# A minibinder against subunit 5 of the Arp2/3 complex

The starting design was a helical minibinder of 73 residues that laid its first and fourth helices against subunit 5 of the actin-related protein 2/3 complex from Basidiomycota. All structures and binding effects described here came from computation, not from experiment.

Target: MSEYAFRKIDIDALDEDVLLPSDLFDPDPRGPDGALADAKRKSTDVRNLVSKGDIAGALNSILTDPPYGDGVDEAKKLTTSALLLILNSTRAAEIPGILKGLGPDQQDHLMAYLYKGMAALGHGQDVSGSVLLTWHEKLTEVAGVGCIVRVMTDRRIL

Starting design: SRLEELKERVFGVASLLIDLGLVELEPEALMAAVRRAVREDPDPEFQEFLQSDDFRPFIEMIVRLYREVRGGQ

Computed backbone of the complex, before any changes:
Amino acid sequence: MSEYAFRKIDIDALDEDVLLPSDLFDPDPRGPDGALADAKRKSTDVRNLVSKGDIAGALNSILTDPPYGDGVDEAKKLTTSALLLILNSTRAAEIPGILKGLGPDQQDHLMAYLYKGMAALGHGQDVSGSVLLTWHEKLTEVAGVGCIVRVMTDRRIL
Amino acid sequence: SRLEELKERVFGVASLLIDLGLVELEPEALMAAVRRAVREDPDPEFQEFLQSDDFRPFIEMIVRLYREVRGGQ
């Protein structure tokens, strides 16, 4: 298909949004091995914290410096799996208080993971759509719709 | 996957419209509102997804889940 069907736009002014390669593929400063090691440690910590009922501690750990970008797929899988365990292990009545204890960056990270989960529904994932949407609505109440807007405009990929 | 990235974008727009009360929680209304809200988005793959056979089932799932969570039904 020729893209010339869209020439009615001032495309040259818009096409200058092409980012520098370093902006699109910012490497994780921990490196691939460091990001994986961090994800493994946090995954273990999360399982221990959840078993003790410390959901807030588990979320604070997993939502600190999560693995974005390319080359860290195993770290991403471990982090996502640990997060879904937390979401499945939390009583709905506790969610608002836990969310208020997260910093604003952590709230944005959580919203991004909820969107990733919603997009992956039907692919054998370990959490139901209703759990994801419950967390999403509570997070929106706590963090506001500005959180949604920031996540929607974030070009990083979890 | 790219399909999941497009679904993330759709859910972001849909959830914003729903949470702001700008659309009825009904599949045809939500599809129309999403398409209208992103009409000027320059990404051709995204625009193609909104016209694809994958769009309606995803929107129907979103509506069903919102109804379940909000109404308990």

Residues numbered above 100 are the target's, and the rest are the binder's. Helix 1 ran from the target's A119 and H123, past Y115, to a hydrophobic patch of V145, I148 and M152. Helix 4 covered L121, S130 and L133, and its R70 formed a salt bridge with E137.

## The outer surface and the face opposite Y115

The first mutant carried E48A, replacing a helix 3 glutamate that had no lasting contact with the target. Predicted binding was essentially unchanged. The alanine stayed clear of the target too, and the starting sequence remained the working design.

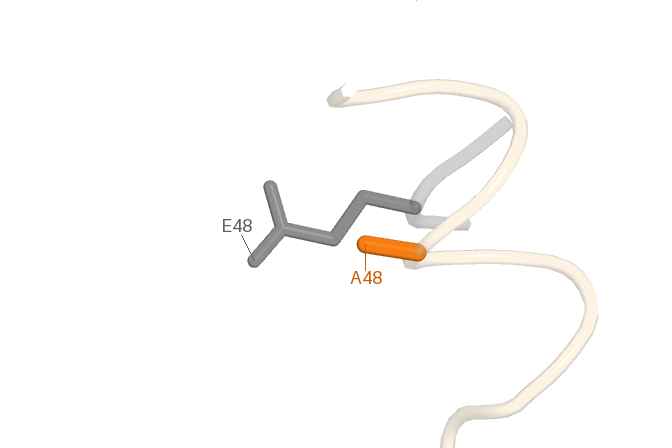
E48A, with no target residue near enough to draw; close-ups show old side chains in gray, new ones in orange and target residues in blue. Throughout, dashed lines are the polar contacts of just the one model drawn; the text goes by what most predictions agree on, which may be fewer bonds.

E8R and F11D altered the middle of helix 1, where E8 lay against Y115, K116 and A119, and F11 against Y115, M118, L133 and H136. Predicted binding fell sharply, and the binder could not be placed reliably. A carboxylate in a largely nonpolar site and an arginine beside K116 were both plausible causes.

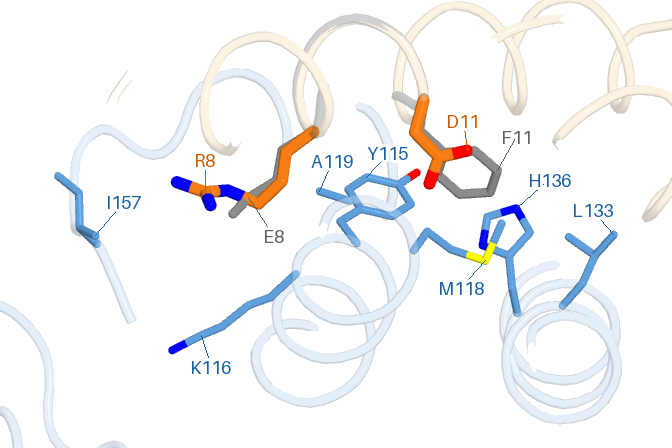
F11D and E8R overlaid on the earlier pose, with target Y115, K116, M118, A119, L133 and H136.

The next mutant paired F11M, at the same site, with S15L, which replaced a serine hydrogen-bonded to Y115. It underperformed badly in silico and had no dependable binding mode. Methionine preserved the hydrophobic character of position 11, so suspicion fell more on leucine crowding the serine's place.

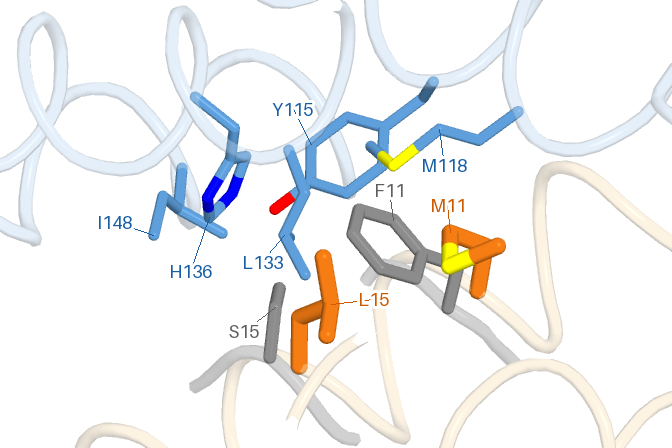
F11M and S15L, with target Y115, M118, L133, H136 and I148.

K7F, S15I and E68N together replaced a lysine resting on A119, the serine bonded to Y115, and a glutamate that grazed S130. Predicted binding was greatly reduced, again without a trustworthy pose. A bulky residue at 15 was once more a suspect, though the changes could not be separated.

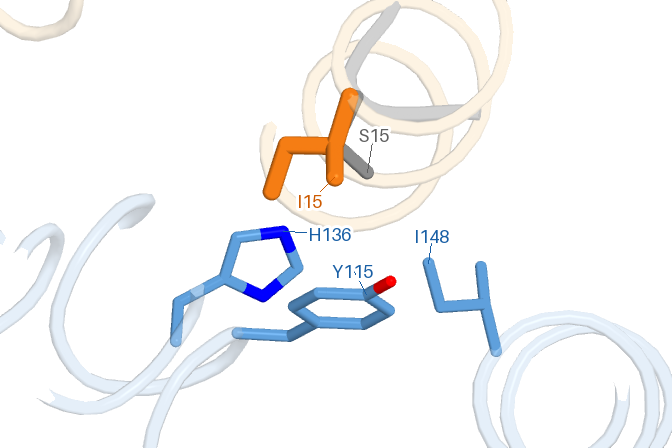
S15I overlaid on the earlier pose, with target Y115, H136 and I148.

## Helices 4 and 2

L65R and E68R placed arginines where L65 had covered G129 and S130 and where E68 had skirted S130. The mutant fared far worse in silico, and its position on the target was uncertain. Burying a long, charged side chain in the leucine's place was probably costly.

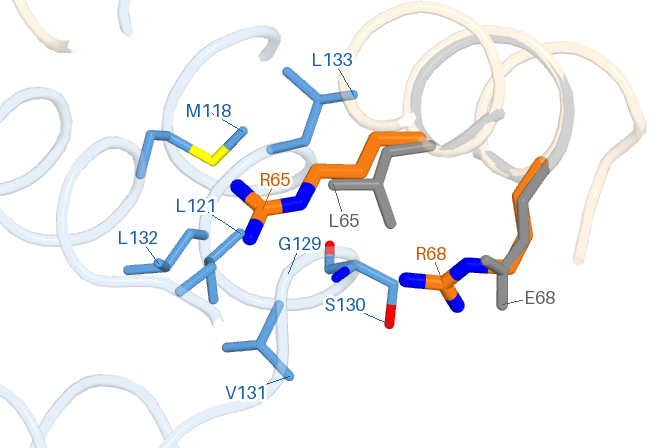
L65R and E68R overlaid on the earlier pose, with target residues including L121, G129, S130 and L133.

R36E reversed a charge on helix 2, at a position with no persistent target contact. Predicted binding improved, and this mutant became the working design. The glutamate did not engage the target either, and F11 lost its contact with H136, so the contacts did not explain the gain.

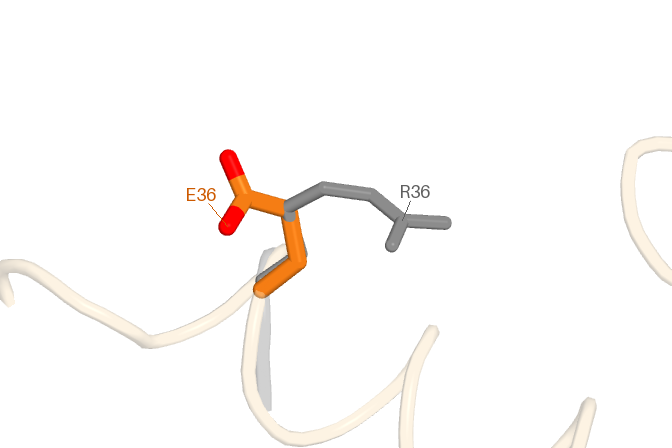
R36E, with no target residue close enough to be shown.

## Along helix 1 and beside L121

K7R, S15A and D19A came next. K7 had rested on A119, S15 had bonded to Y115, and D19 had sat near the like charge of E137. The mutant outperformed the working design in silico and replaced it, carrying all three changes forward.

R7 hydrogen-bonded to the backbone of A119 and L121, both alanines made only light contact, and F11 regained H136. The new bonds and the relief of charge repulsion may each have helped.

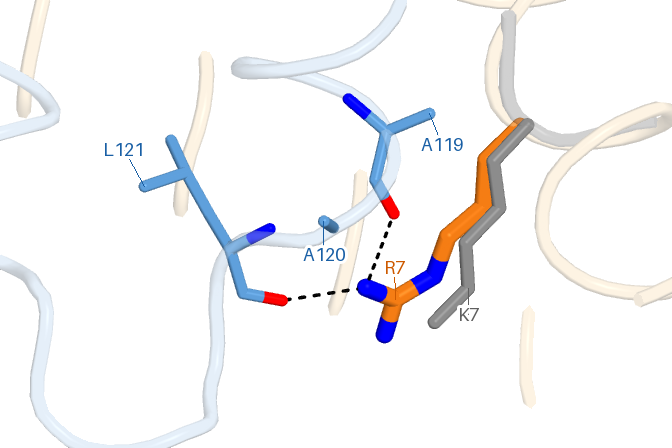
K7R, with target A119, A120 and L121.

A19V, F58M and M61I changed an alanine that brushed T140, V145 and I148, a phenylalanine lying on M118 and A119, and a methionine against L121. Predicted binding dropped steeply. V19 pressed on T140, but M58 lost steady contact and I61 only skimmed L121 and G122. Loss of the aromatic ring or crowding at 19 could have been responsible.

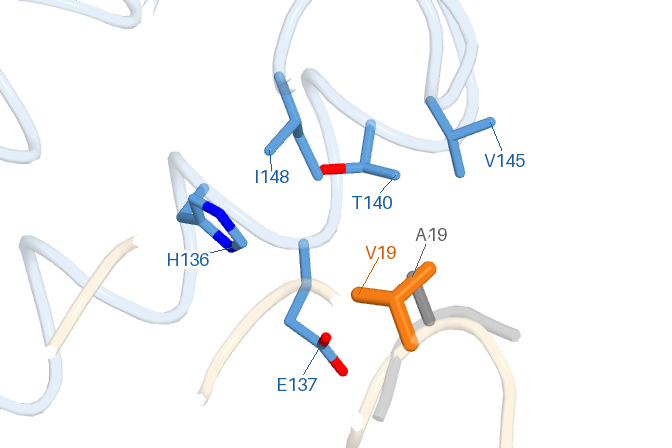
A19V, with target H136, E137, T140, V145 and I148.

R7M alone removed the arginine that bonded to the backbone of A119 and L121. Predicted binding was reduced. Methionine lay against A119 and G122 but offered no hydrogen-bond donor, suggesting that nonpolar contact could not make up for the lost bonds.

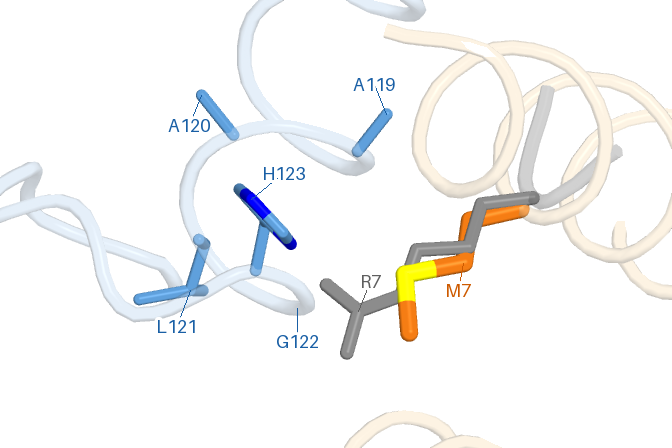
R7M, with target A119, A120, L121, G122 and H123.

R7Q replaced the same arginine, while E68R replaced the glutamate at the edge of S130. This mutant performed about as well in silico as the working design, which was kept. Q7 retained a bond to the A119 backbone, and R68 bonded to S130. Glutamine may have stood in for arginine, or the two changes may have offset each other. The tolerance of R68 also pointed to L65R as the likelier culprit in the earlier pair.

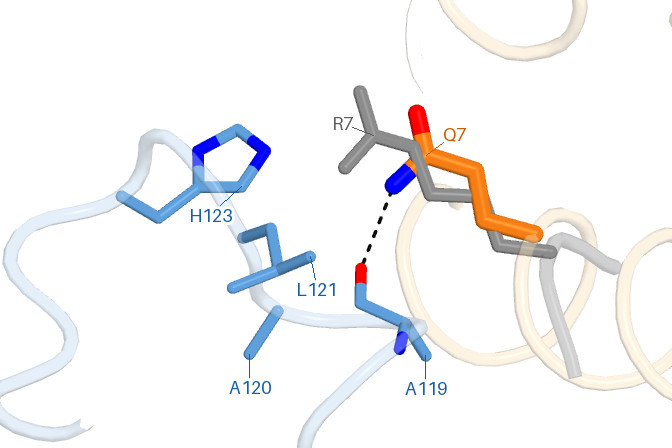
R7Q, with target A119, A120, L121 and H123.

E8D shortened a glutamate that now touched A119 and formed a salt bridge with K116, and M61I replaced the methionine against L121. Predicted binding held about level. D8 lay against Y115 without the salt bridge, and I61 made only faint contact with L121. Neither original interaction seemed essential.

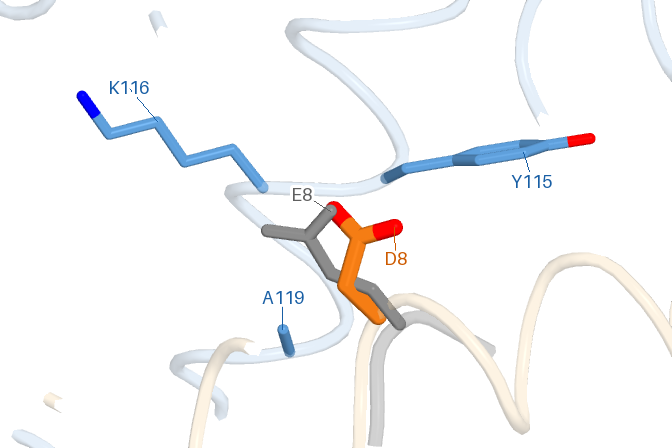
E8D, with target Y115, K116 and A119.

L16M, A19V and F58V altered the leucine on I148 and V149, the alanine near T140, and the phenylalanine on M118 and A119. The mutant underperformed by a wide margin in silico and yielded no reliable pose. It shared both V19 and the loss of F58 with an earlier poor performer, which cast doubt on those changes without distinguishing them.

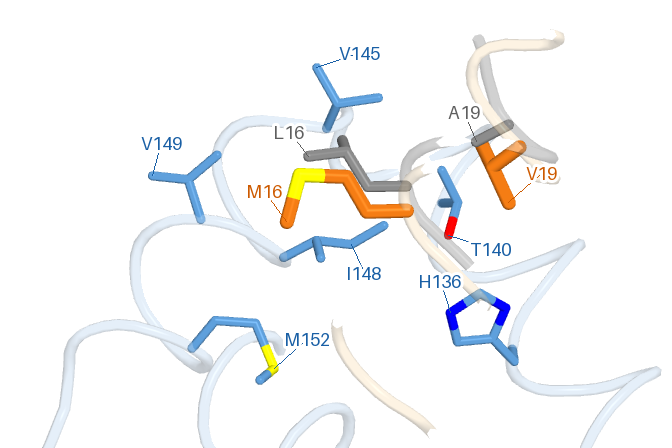
L16M and A19V, with target H136, T140, V145, I148, V149 and M152.

## The rim at S130 and the site around M118

E68L made a hydrophobic residue of the glutamate that grazed S130. Predicted binding stayed much the same. Leucine came no more firmly into contact, so the position probably lay too far out for hydrophobicity to pay.

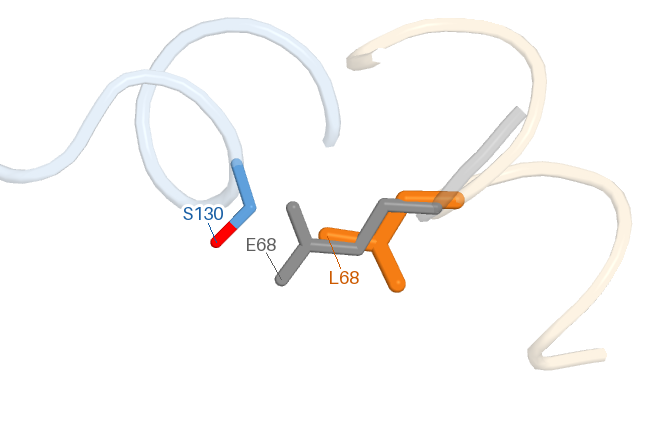
E68L beside target S130.

E68M put a more flexible nonpolar chain in place of that same peripheral glutamate. It also left predicted binding about unchanged. Methionine merely brushed S130, consistent with a permissive position, and E68 stayed.

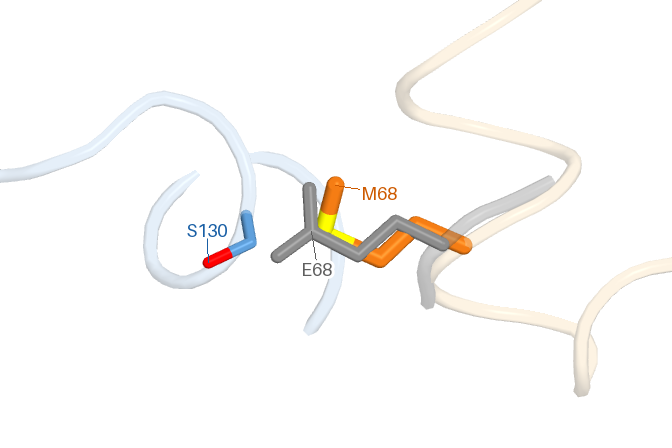
E68M beside target S130.

F11M was then made alone, removing the ring that touched Y115, M118, L133 and H136. The mutant roughly matched the working design in silico and was not adopted. M11 kept Y115 and M118 but gave up the others, so hydrophobic contact there seemed to suffice. This strengthened the case against S15L in the earlier pairing, although the background sequence had since changed.

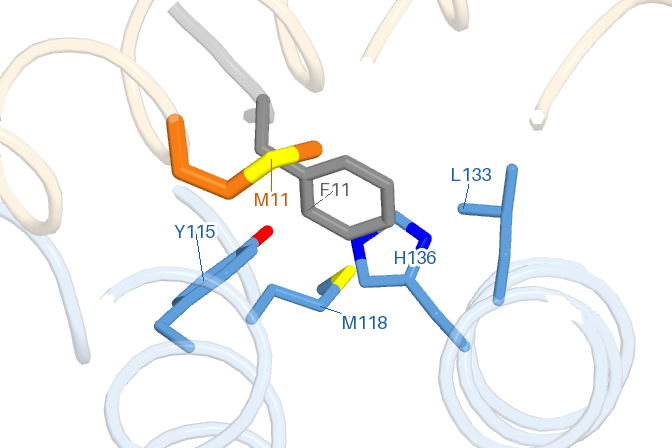
F11M, with target Y115, M118, L133 and H136.

## The flanks of the interface

E4W, R7L and L16I replaced the glutamate on A119 and A120, the backbone-bonding arginine, and the leucine on I148 and V149. Predicted binding was much reduced. W4 added contact with H123, but L7 scarcely reached A119, I16 lost V149, and E8 left K116. The lost bonds at 7 probably contributed, perhaps along with a poorer fit at 16.

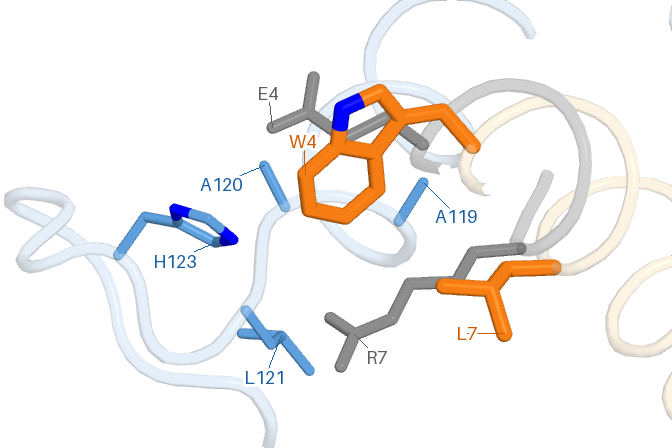
E4W and R7L, with target A119, A120, L121 and H123.

M61H exchanged the methionine against L121 for a polar ring. There was no appreciable difference in predicted binding, and M61 was retained. Histidine kept the contact and L65 also reached L121, suggesting that this edge accepted varied side chains.

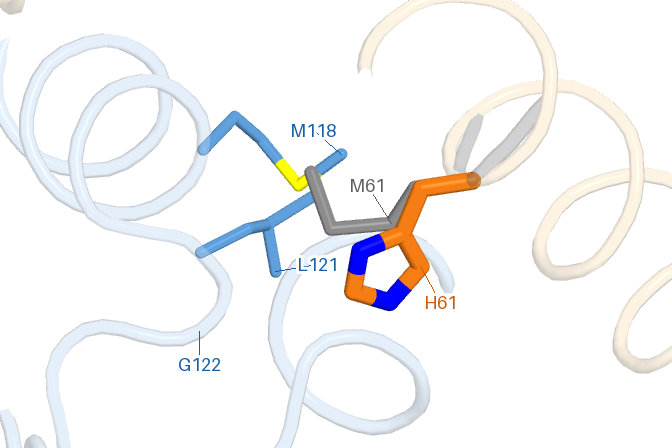
M61H, with target M118, L121 and G122.

R7H and L20F put rings in place of the arginine bonded to A119 and L121 and the leucine on V145. In silico, the mutant underperformed severely. H7 kept a bond to the A119 backbone and F20 still met V145, while E8 lost K116 and A119. Those contacts explained little, since similar losses had been tolerated elsewhere, though either ring may have fitted awkwardly.

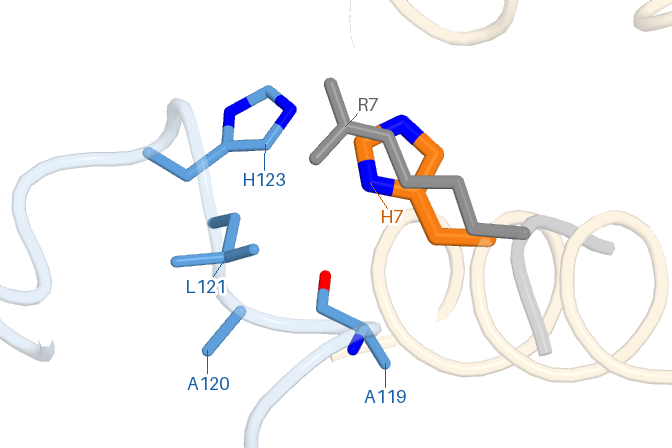
R7H, with target A119, A120, L121 and H123.

## Between Y115 and M152

G12Q and A15S changed two small residues with only glancing contacts, G12 near Y115, I148 and M152, and A15 near Y115, H136 and I148. Predicted binding improved, and both changes entered the working design. Q12 lay against Y115 and M152, and the restored S15 touched Y115 and hydrogen-bonded to it again. Filling the space above the glycine, replacing it with a better helix former and recovering the bond could all have contributed.

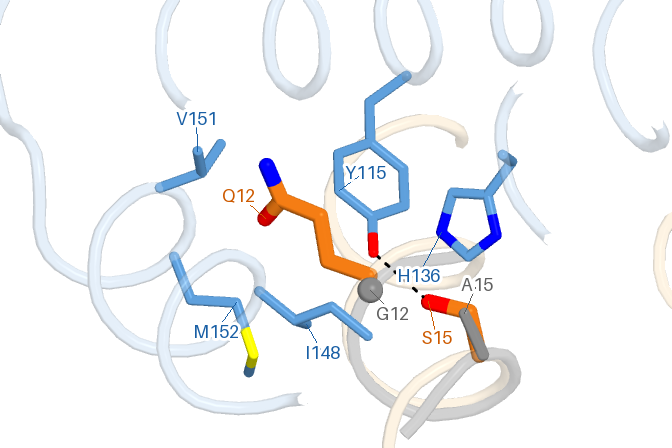
G12Q and A15S, with target Y115, H136, I148, V151 and M152.

## What the target asks of a binder

That mutant was the best design overall. It differed from the start by K7R, G12Q, D19A and R36E, had a confidently modelled interface, and far outperformed the starting design in silico.

Final design: SRLEELRERVFQVASLLIALGLVELEPEALMAAVREAVREDPDPEFQEFLQSDDFRPFIEMIVRLYREVRGGQ

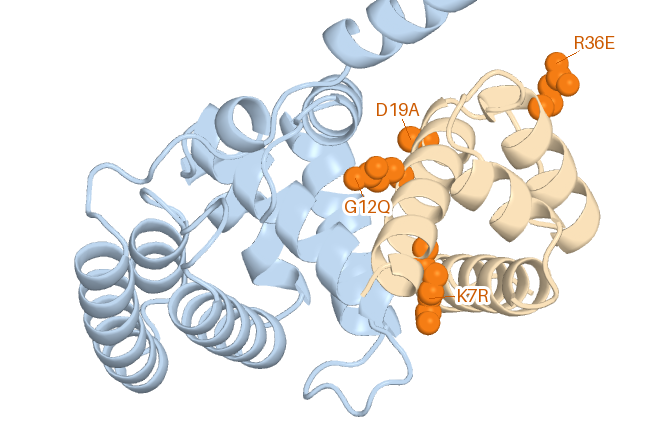
The final complex, with the target in pale blue, the binder in pale orange and side chains that differ from the start as orange spheres.

The predictions favored a first helix that surrounded the target's Y115, with a hydrophobic phenylalanine or methionine at 11, glutamine at 12, and a small serine or alanine at 15. At 7 they favored arginine, which could donate hydrogen bonds to the backbone of A119 and L121. The best design also kept leucines at 16 and 20 on the patch around V145, with a small, uncharged alanine at 19.

On helix 4, the favored designs retained F58 and L65, while positions 61 and 68 were permissive. Y66, V69 and R70 held the region of S130, L133 and E137 but were never varied. Away from the interface, glutamate was preferred to arginine at 36 for reasons that remained unclear.

The predictions argued most directly against methionine at 7. Other warnings came only from combined changes and were less certain: other nonpolar or ring side chains at 7, charge at 11 or 65, arginine at 8, bulk at 15 or 19, and replacement of L16, L20 or F58.